Designing a helical minibinder against a cell surface protein from Fructobacillus tropaeoli

The site on this Fructobacillus tropaeoli protein poses a problem of mixed chemistry. Its helical surface intersperses hydrocarbon side chains with lysines, amides and hydroxyl groups, so a binder must cover the greasy parts without stranding polar groups away from water. All structures and effects reported here came from computational prediction, and none was measured.

Target sequence: MGQSLFRGAVSVQEGVDKTNQALQKIDAVYRTGPSLLTQQVAVRNTAANDLNTVNSVISGDDTLSTGEISNLDGLMDQYKANFVTAVQAAQSADEMNQALADFHTNLIKISNQHTKYNLVHQLQQSATDTMTAIENDPTLSASSEQE

Starting binder sequence: SRSRALDIDPEEIMEMVEEVVDEALSVDDDDDDEAFIFLLRYLNILLKILPEIKRELQERKRRRRR

Computed backbone of the complex, before any changes:
């Protein structure tokens, strides 16, 4: 390869420049191919571990209703499918890293929805406790009646 | 406690809490993450306020014990 390119050159300097350019292109192709496969495996493994972590948190929360669990599971299934599609379409390490970043952003949405369910449950319990305290306080009932 | 500015109506606050809970349960996290994060912060603030309301009701019975 390099000897053929060098013999085709118009001058010695041009022959050296063309040979170096060809070697750089060959080296770039050789280095990116194995790295891209390795990167795909890495992002898929990271996403799988992140999913397992999120699934463990949700399944370990005994306060969630069946409907709430079903909603969170549906979001997980959708975001997993989106991630797989993006990784399969990716043509560079940067695109694979972006697919993983988008997946992490989507997992945060699941965490936020789960947090919403927990906050709502706590508010409902606190509201019930407070209203019970109001109903059991005769000074409030007597004051309201006198108005 | 002496003025109308300090007279908190617990029933109005509890009604507001119930309305916020009903609205929160009807909202899913979509493409507007900022609005959803604001909702979560608002729920957390309400959760911190409710013990204060309960404490105020208990103190009304003592006529400010001061």
């Amino acid at each position: 390869m390099g000897q053929s390119l060098f013999r085709g050159a118009v001058s010695v300097q041009e022959g050296v420049d063309k040979t170096n350019q060809a070697l750089q292109k060959i080296d770039a192709v050789y280095r990116t191919g194995p790295s891209l496969l390795t990167q795909q495996v890495a992002v898929r493994n990271t996403a799988a571990n992140d999913l397992n972590t999120v699934n463990s948190v949700i399944s370990g929360d005994d306060t969630l209703s069946t409907g709430e669990i079903s909603n969170l599971d549906g979001l997980m299934d959708q975001y997993k499918a989106n991630f797989v599609t993006a990784v399969q379409a990716a043509q560079s390490a940067d695109e694979m890293n972006q697919a993983l970043a988008d997946f992490h952003t989507n997992l945060i949405k699941i965490s936020n929805q789960h947090t919403k369910y927990n906050l709502v449950h706590q508010l409902q319990q606190s509201a019930t406790d407070t209203m019970t305290a109001i109903e059991n306080d005769p000074t409030l009932s007597a004051s309201s009646e006198q108005e | 406690s002496r003025s109308r500015a300090l007279d908190i109506d617990p029933e109005e606050i509890m009604e507001m809490v119930e309305e916020v809970v009903d609205e929160a349960l009807s909202v899913d996290d979509d493409d507007d993450d900022e609005a959803f994060i604001f909702l979560l912060r608002y729920l957390n603030i309400l959760l911190k306020i409710l013990p204060e309301i309960k404490r105020e009701l208990q103190e009304r019975k003592r006529r400010r014990r001061r």

The 66-residue binder lay against the site with two helices and their connecting loop. Its first helix placed M14, V17 and V21 along target residues V120 to M131, while the second presented F36 and a row of leucines. The loop lay near target K109 and K116. Every swap below was made in the binder, starting from the best design so far.

1. The first variant combined L40Y and L50F on the second helix. L40 had packed against target N112, T115, K116 and L119, and L50 against target S126. The pair ranked far worse and was dropped. The model could not place the binder reliably. Aromatic rings may have been too bulky for these sites, although either swap could have been responsible.

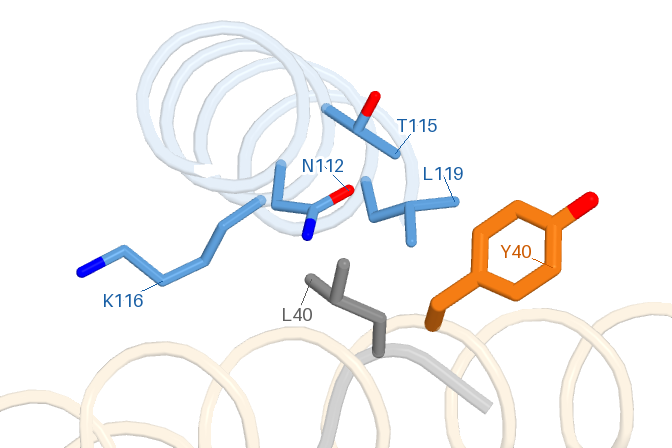
L40Y overlaid on the earlier pose beside target N112, T115, K116 and L119, with the old side chain gray, the new one orange and target residues blue. In every panel, a dashed line is a polar contact in that particular model; the text follows the consensus of the predictions, so the two can differ.

2. L46M and L50T replaced two second-helix leucines, one grazing target L123 and the other resting on target S126. The ranking was essentially unchanged, and the starting design was retained. The binder shifted: T50 met target T130, M46 had no stable partner, and D30 formed a salt bridge with target K109. New contacts may have offset losses at binder V21, V27 and D29.

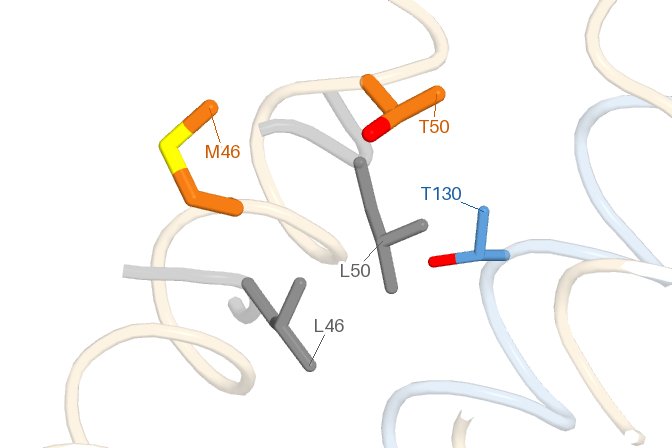
L50T and L46M with target T130, the old binder superimposed on the new pose.

3. D30N neutralized a loop residue at the edge of target K109, while F36V shrank a second-helix side chain lying against target N112, Q113 and K116. This variant came out behind in the prediction and was set aside. No dependable pose emerged. Losing either the ring's broad surface or a negative charge near lysine could explain the decline.

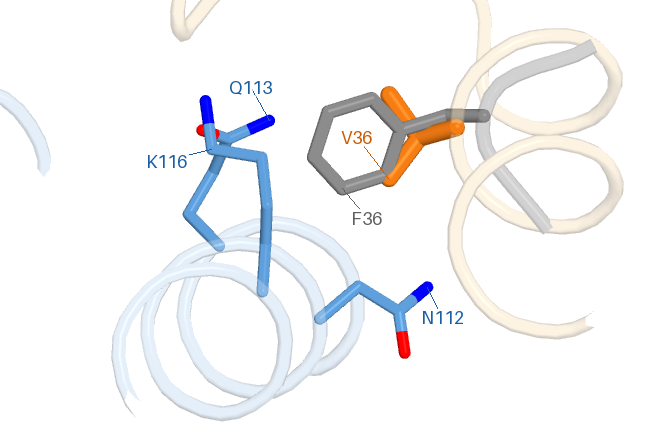
F36V with target N112, Q113 and K116.

4. V17W enlarged a first-helix residue that packed on target A127, and D29E lengthened a loop residue touching target K109. By the model, the variant was much less likely to bind, and it was discarded. Its placement was uncertain. Tryptophan may not have fitted where valine sat close against a helix, but the two swaps were not separated.

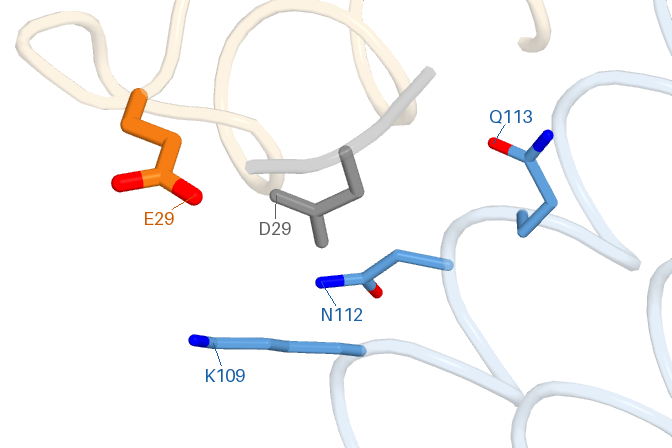
D29E overlaid on the earlier pose near target K109, N112 and Q113.

5. Two arginines entered the second helix through N44R and K54R. N44 had only brushed target L119, and K54 had done the same at target T130 and A133. The variant ranked better and became the best design so far. Both arginines now packed against those same neighbors. Their long chains probably supplied extra contact surface while leaving the charged tips accessible to water, though their individual shares are unknown.

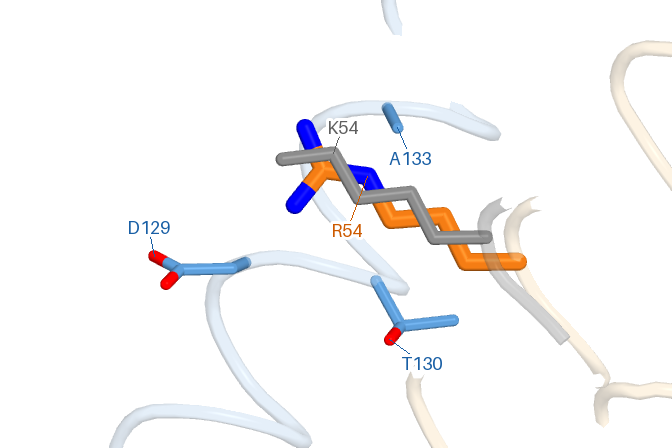
K54R with target D129, T130 and A133.

6. D29E was next paired with R64Y, near the end of the second helix. D29 now only skimmed target L75 and Q113, and R64 had no lasting contact. The combination was predicted to be advantageous, and both swaps were carried forward. E29 packed on target K109 and hydrogen-bonded to N112, while Y64 rested on target P138, a natural partner for an aromatic ring. Binder R54 also gained hydrogen bonds to target S126 and T130. Any of these could have helped. The result pointed to V17W as the likelier culprit in variant 4.

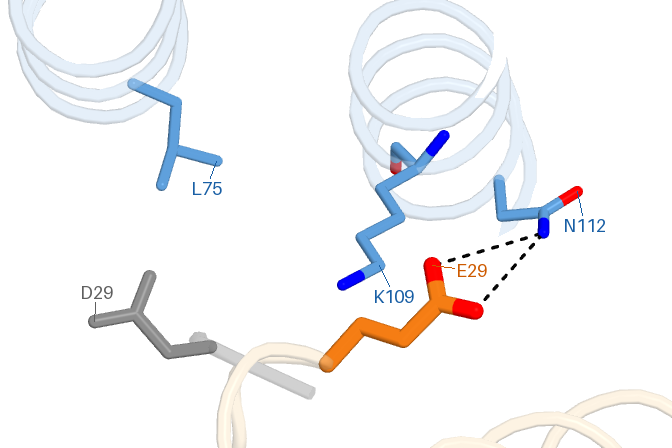
D29E with target L75, K109 and N112.

7. D28R reversed the charge of a loop residue hydrogen-bonded to target Q113, and L46I altered a second-helix residue packed on target L123. The variant fell far behind in the prediction and was not kept. I46 still met L123, but R28 found no steady partner, and binder R54 lost its bond to the target S126 side chain. The missing Q113 bond and added positive charge near the target's lysines offer a plausible explanation, without clearing L46I.

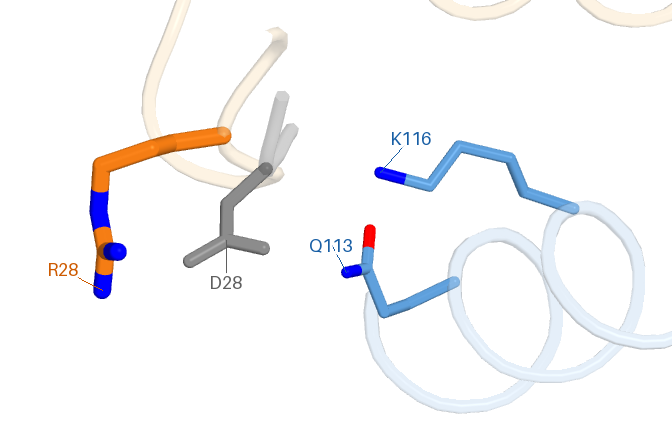
D28R with target Q113 and K116.

8. K61F changed a lysine late in the second helix that lay against target P138. It ranked worse, so the lysine stayed. F61 packed on target L140 instead, while binder R54 lost both bonds to target S126 and binder A24 lost its packing on target K116. The new hydrophobic contact seems to have come at the cost of the fit elsewhere.

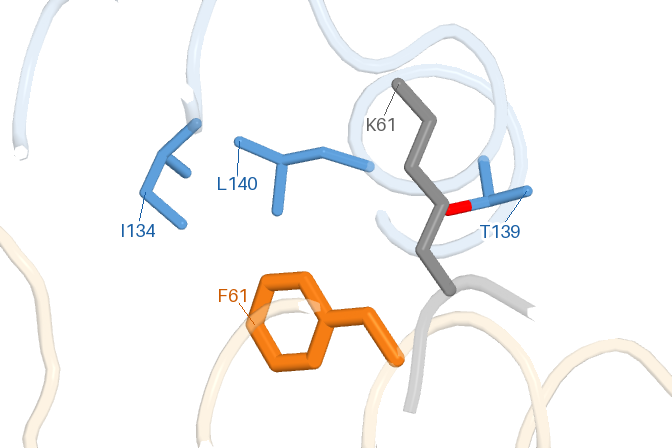
K61F with target I134, T139 and L140, the old binder superimposed on the new pose.

9. D28W, made alone, replaced the loop aspartate that hydrogen-bonded to target Q113. The swap was predicted to be severely damaging and was rejected. The model no longer settled on a binding arrangement. Together with variant 7, this suggested that a small acidic residue suits the position better than a large one, whether for its bond, its charge or its effect on loop shape.

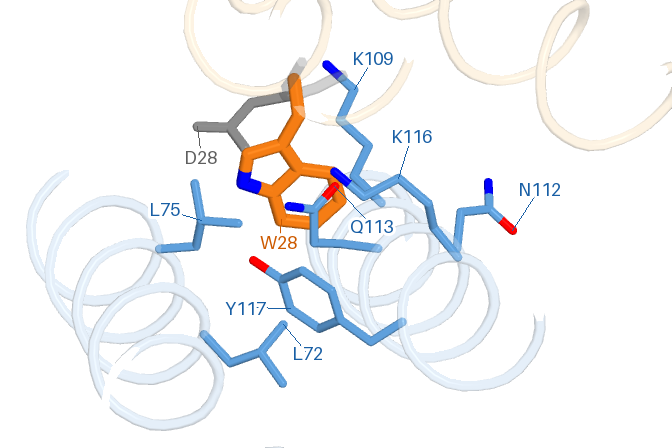
D28W overlaid on the earlier pose, with nearby target residues including K109, Q113 and K116.

10. L50K put a charge in the middle of the second helix, where leucine packed against target S126 and A127. The variant ranked far worse and was abandoned. It had no trustworthy pose. Threonine had been tolerated here in variant 2, so the likely difficulty was burying a long, charged side chain rather than polarity as such.

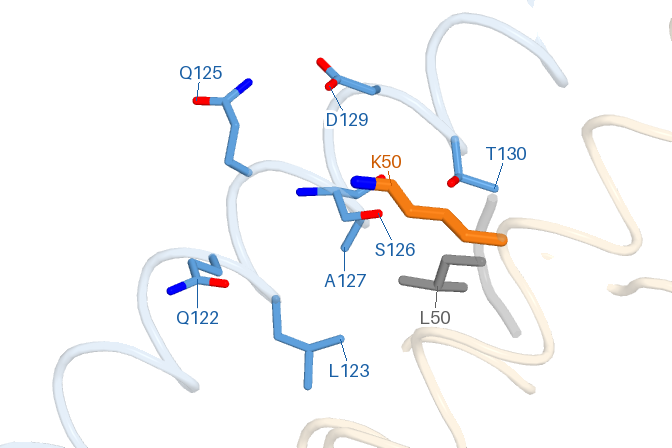
L50K overlaid on the earlier pose, with target residues including L123, S126, A127 and T130.

11. P51K replaced a proline within the second helix that made only glancing contact with target S126. It came out ahead in the prediction and joined the best design so far. K51 hardly touched S126 either, so direct contact did not explain the gain. In the distant loop, D30 gained a hydrogen bond to target Y79 and a salt bridge with K109, although binder A24 and L47 each lost a packing contact. Proline interrupts helical hydrogen bonding, and its removal may have let the binder sit better.

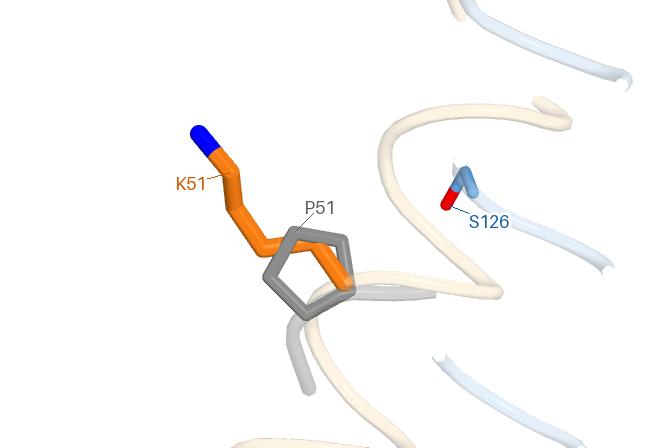
P51K with target S126.

12. L47A and R54S shortened two second-helix side chains. L47 had packed on target Q122 and L123, while R54 had hydrogen-bonded to target S126 and T130 and lain against D129. The model judged binding much less likely, and neither swap was retained. A47 reached only L123 and S54 only T130, and binder L50, I53 and Y64 also lost contacts. Reduced packing and the vanished hydrogen bonds were both plausible causes.

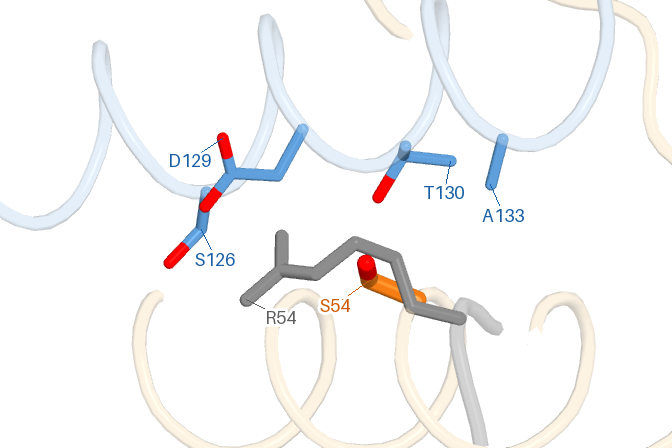
R54S with target S126, D129, T130 and A133.

13. E29T shortened the loop glutamate that packed on target K109 and N112 and hydrogen-bonded to the latter. The swap was predicted to be tolerated but brought no gain, so E29 remained. T29 bonded to the backbone of target K109 and, through its own backbone, to Q113. Alternative hydrogen bonds apparently compensated, suggesting that this position did not require a negative charge.

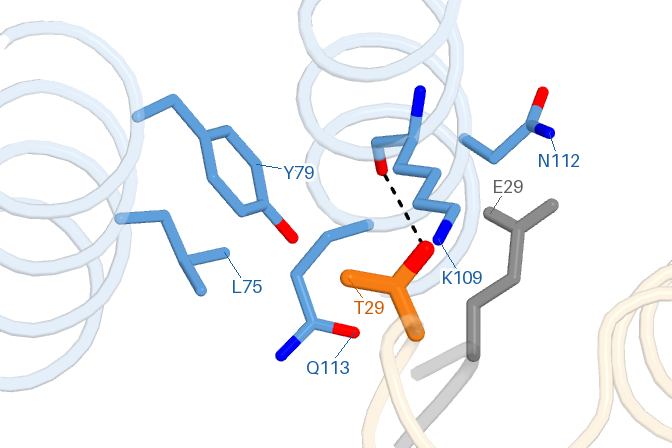
E29T with target L75, Y79, K109, N112 and Q113.

14. A24Q enlarged a first-helix residue whose backbone bonded to target K116, and F36D replaced the ring lying against target N112, Q113 and K116. The pair ranked far worse and was discarded. No convincing pose was found. Glutamine may have crowded the close approach to K116, or aspartate may have failed to replace the ring's packing, despite carrying a charge opposite to lysine's.

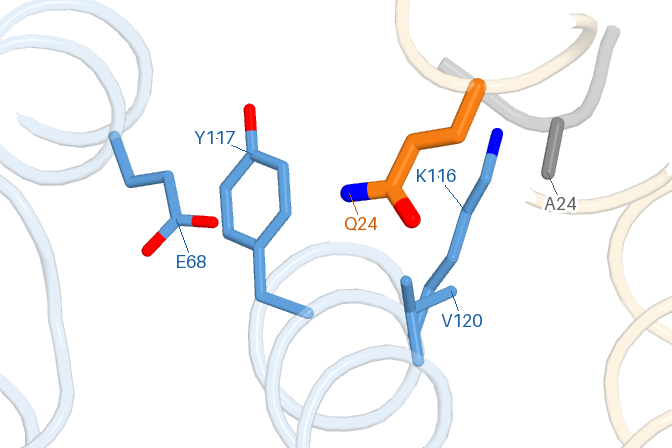
A24Q with target E68, K116, Y117 and V120.

15. S1V changed the binder's first residue, which had no consistent contact with the target. The prediction was about level, and the swap was not adopted. V1 likewise stayed clear, as might be expected of a loose terminus. A salt bridge appeared between binder D33 and target K109, with no evident link to the swap.

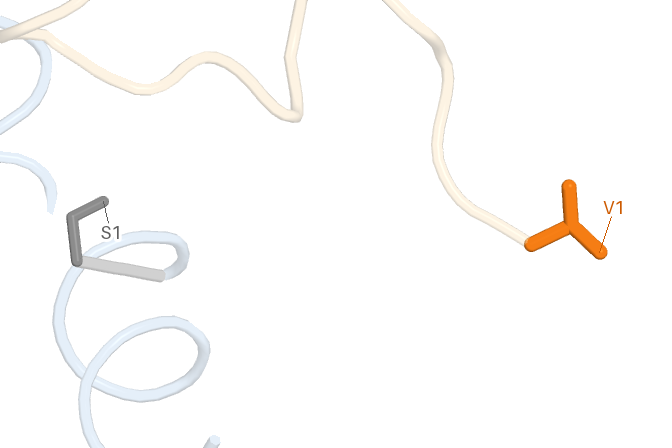
S1V with the old binder superimposed on the new pose and no target residue close enough to draw.

16. I13L altered a first-helix residue on the fringe of target T130 and I134, while Q58E altered a second-helix residue with no regular partner. The variant ranked about the same, leaving the best design so far in place. L13 packed on T130, E58 remained uninvolved, and binder D30 lost its salt bridge with target K109. These small changes may have balanced out.

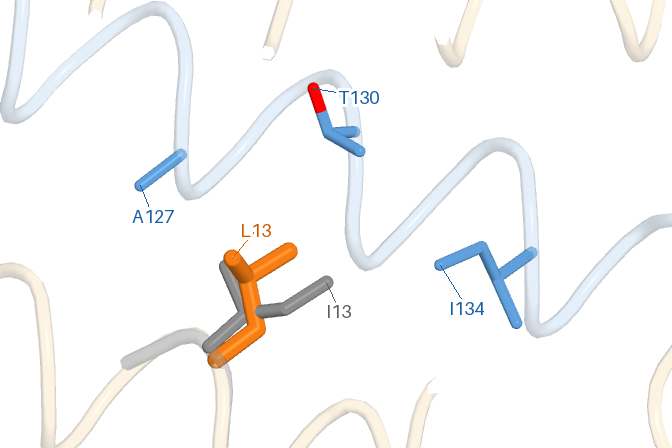
I13L with target A127, T130 and I134.

The best design overall was variant 11, carrying D29E, N44R, P51K, K54R and R64Y. It ranked far better than the start, and its interface was predicted with confidence.

Final binder sequence: SRSRALDIDPEEIMEMVEEVVDEALSVDEDDDDEAFIFLLRYLRILLKILKEIRRELQERKRRYRR

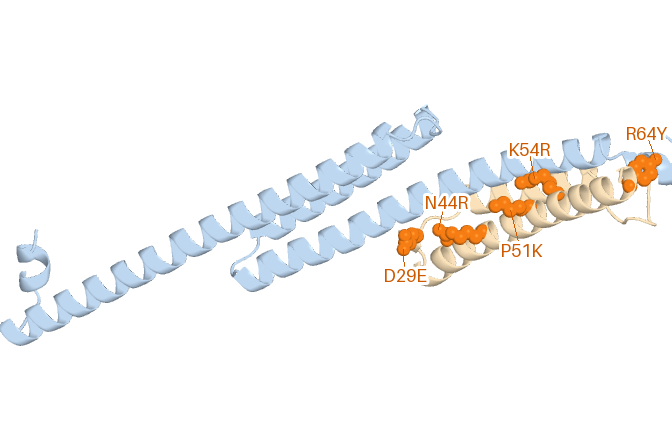
The whole final complex, with the target pale blue, the binder pale orange and side chains that differ from the start as orange spheres.

For this target, the predictions favored a mostly aliphatic core with polar contacts on either side. Binder M14, V17, V21, L40, L43, L46, L47 and L50 covered the target surface formed by L119, V120, L123, A127 and M131, and F36 lay against target N112, Q113 and K116. Variants that put large rings at 17, 40 or 50, or trimmed 36 or 47, fared poorly, though always alongside another swap. Lysine at 50 was damaging by itself.

In the loop, the predictions favored a small acid at 28, a hydrogen-bonding glutamate or threonine at 29, and aspartate at 30 facing target Y79 and K109, with the backbones of 24 and 27 close to target K116. Along the second helix, they favored lysine over proline at 51. Arginines at 44 and 54, the latter bonding to target S126 and T130, and tyrosine at 64 against target P138 were also favored, each as part of a pair. Tryptophan at 28 and phenylalanine at 61 were each disfavored alone, a warning against adding hydrophobic bulk simply because the target is within reach.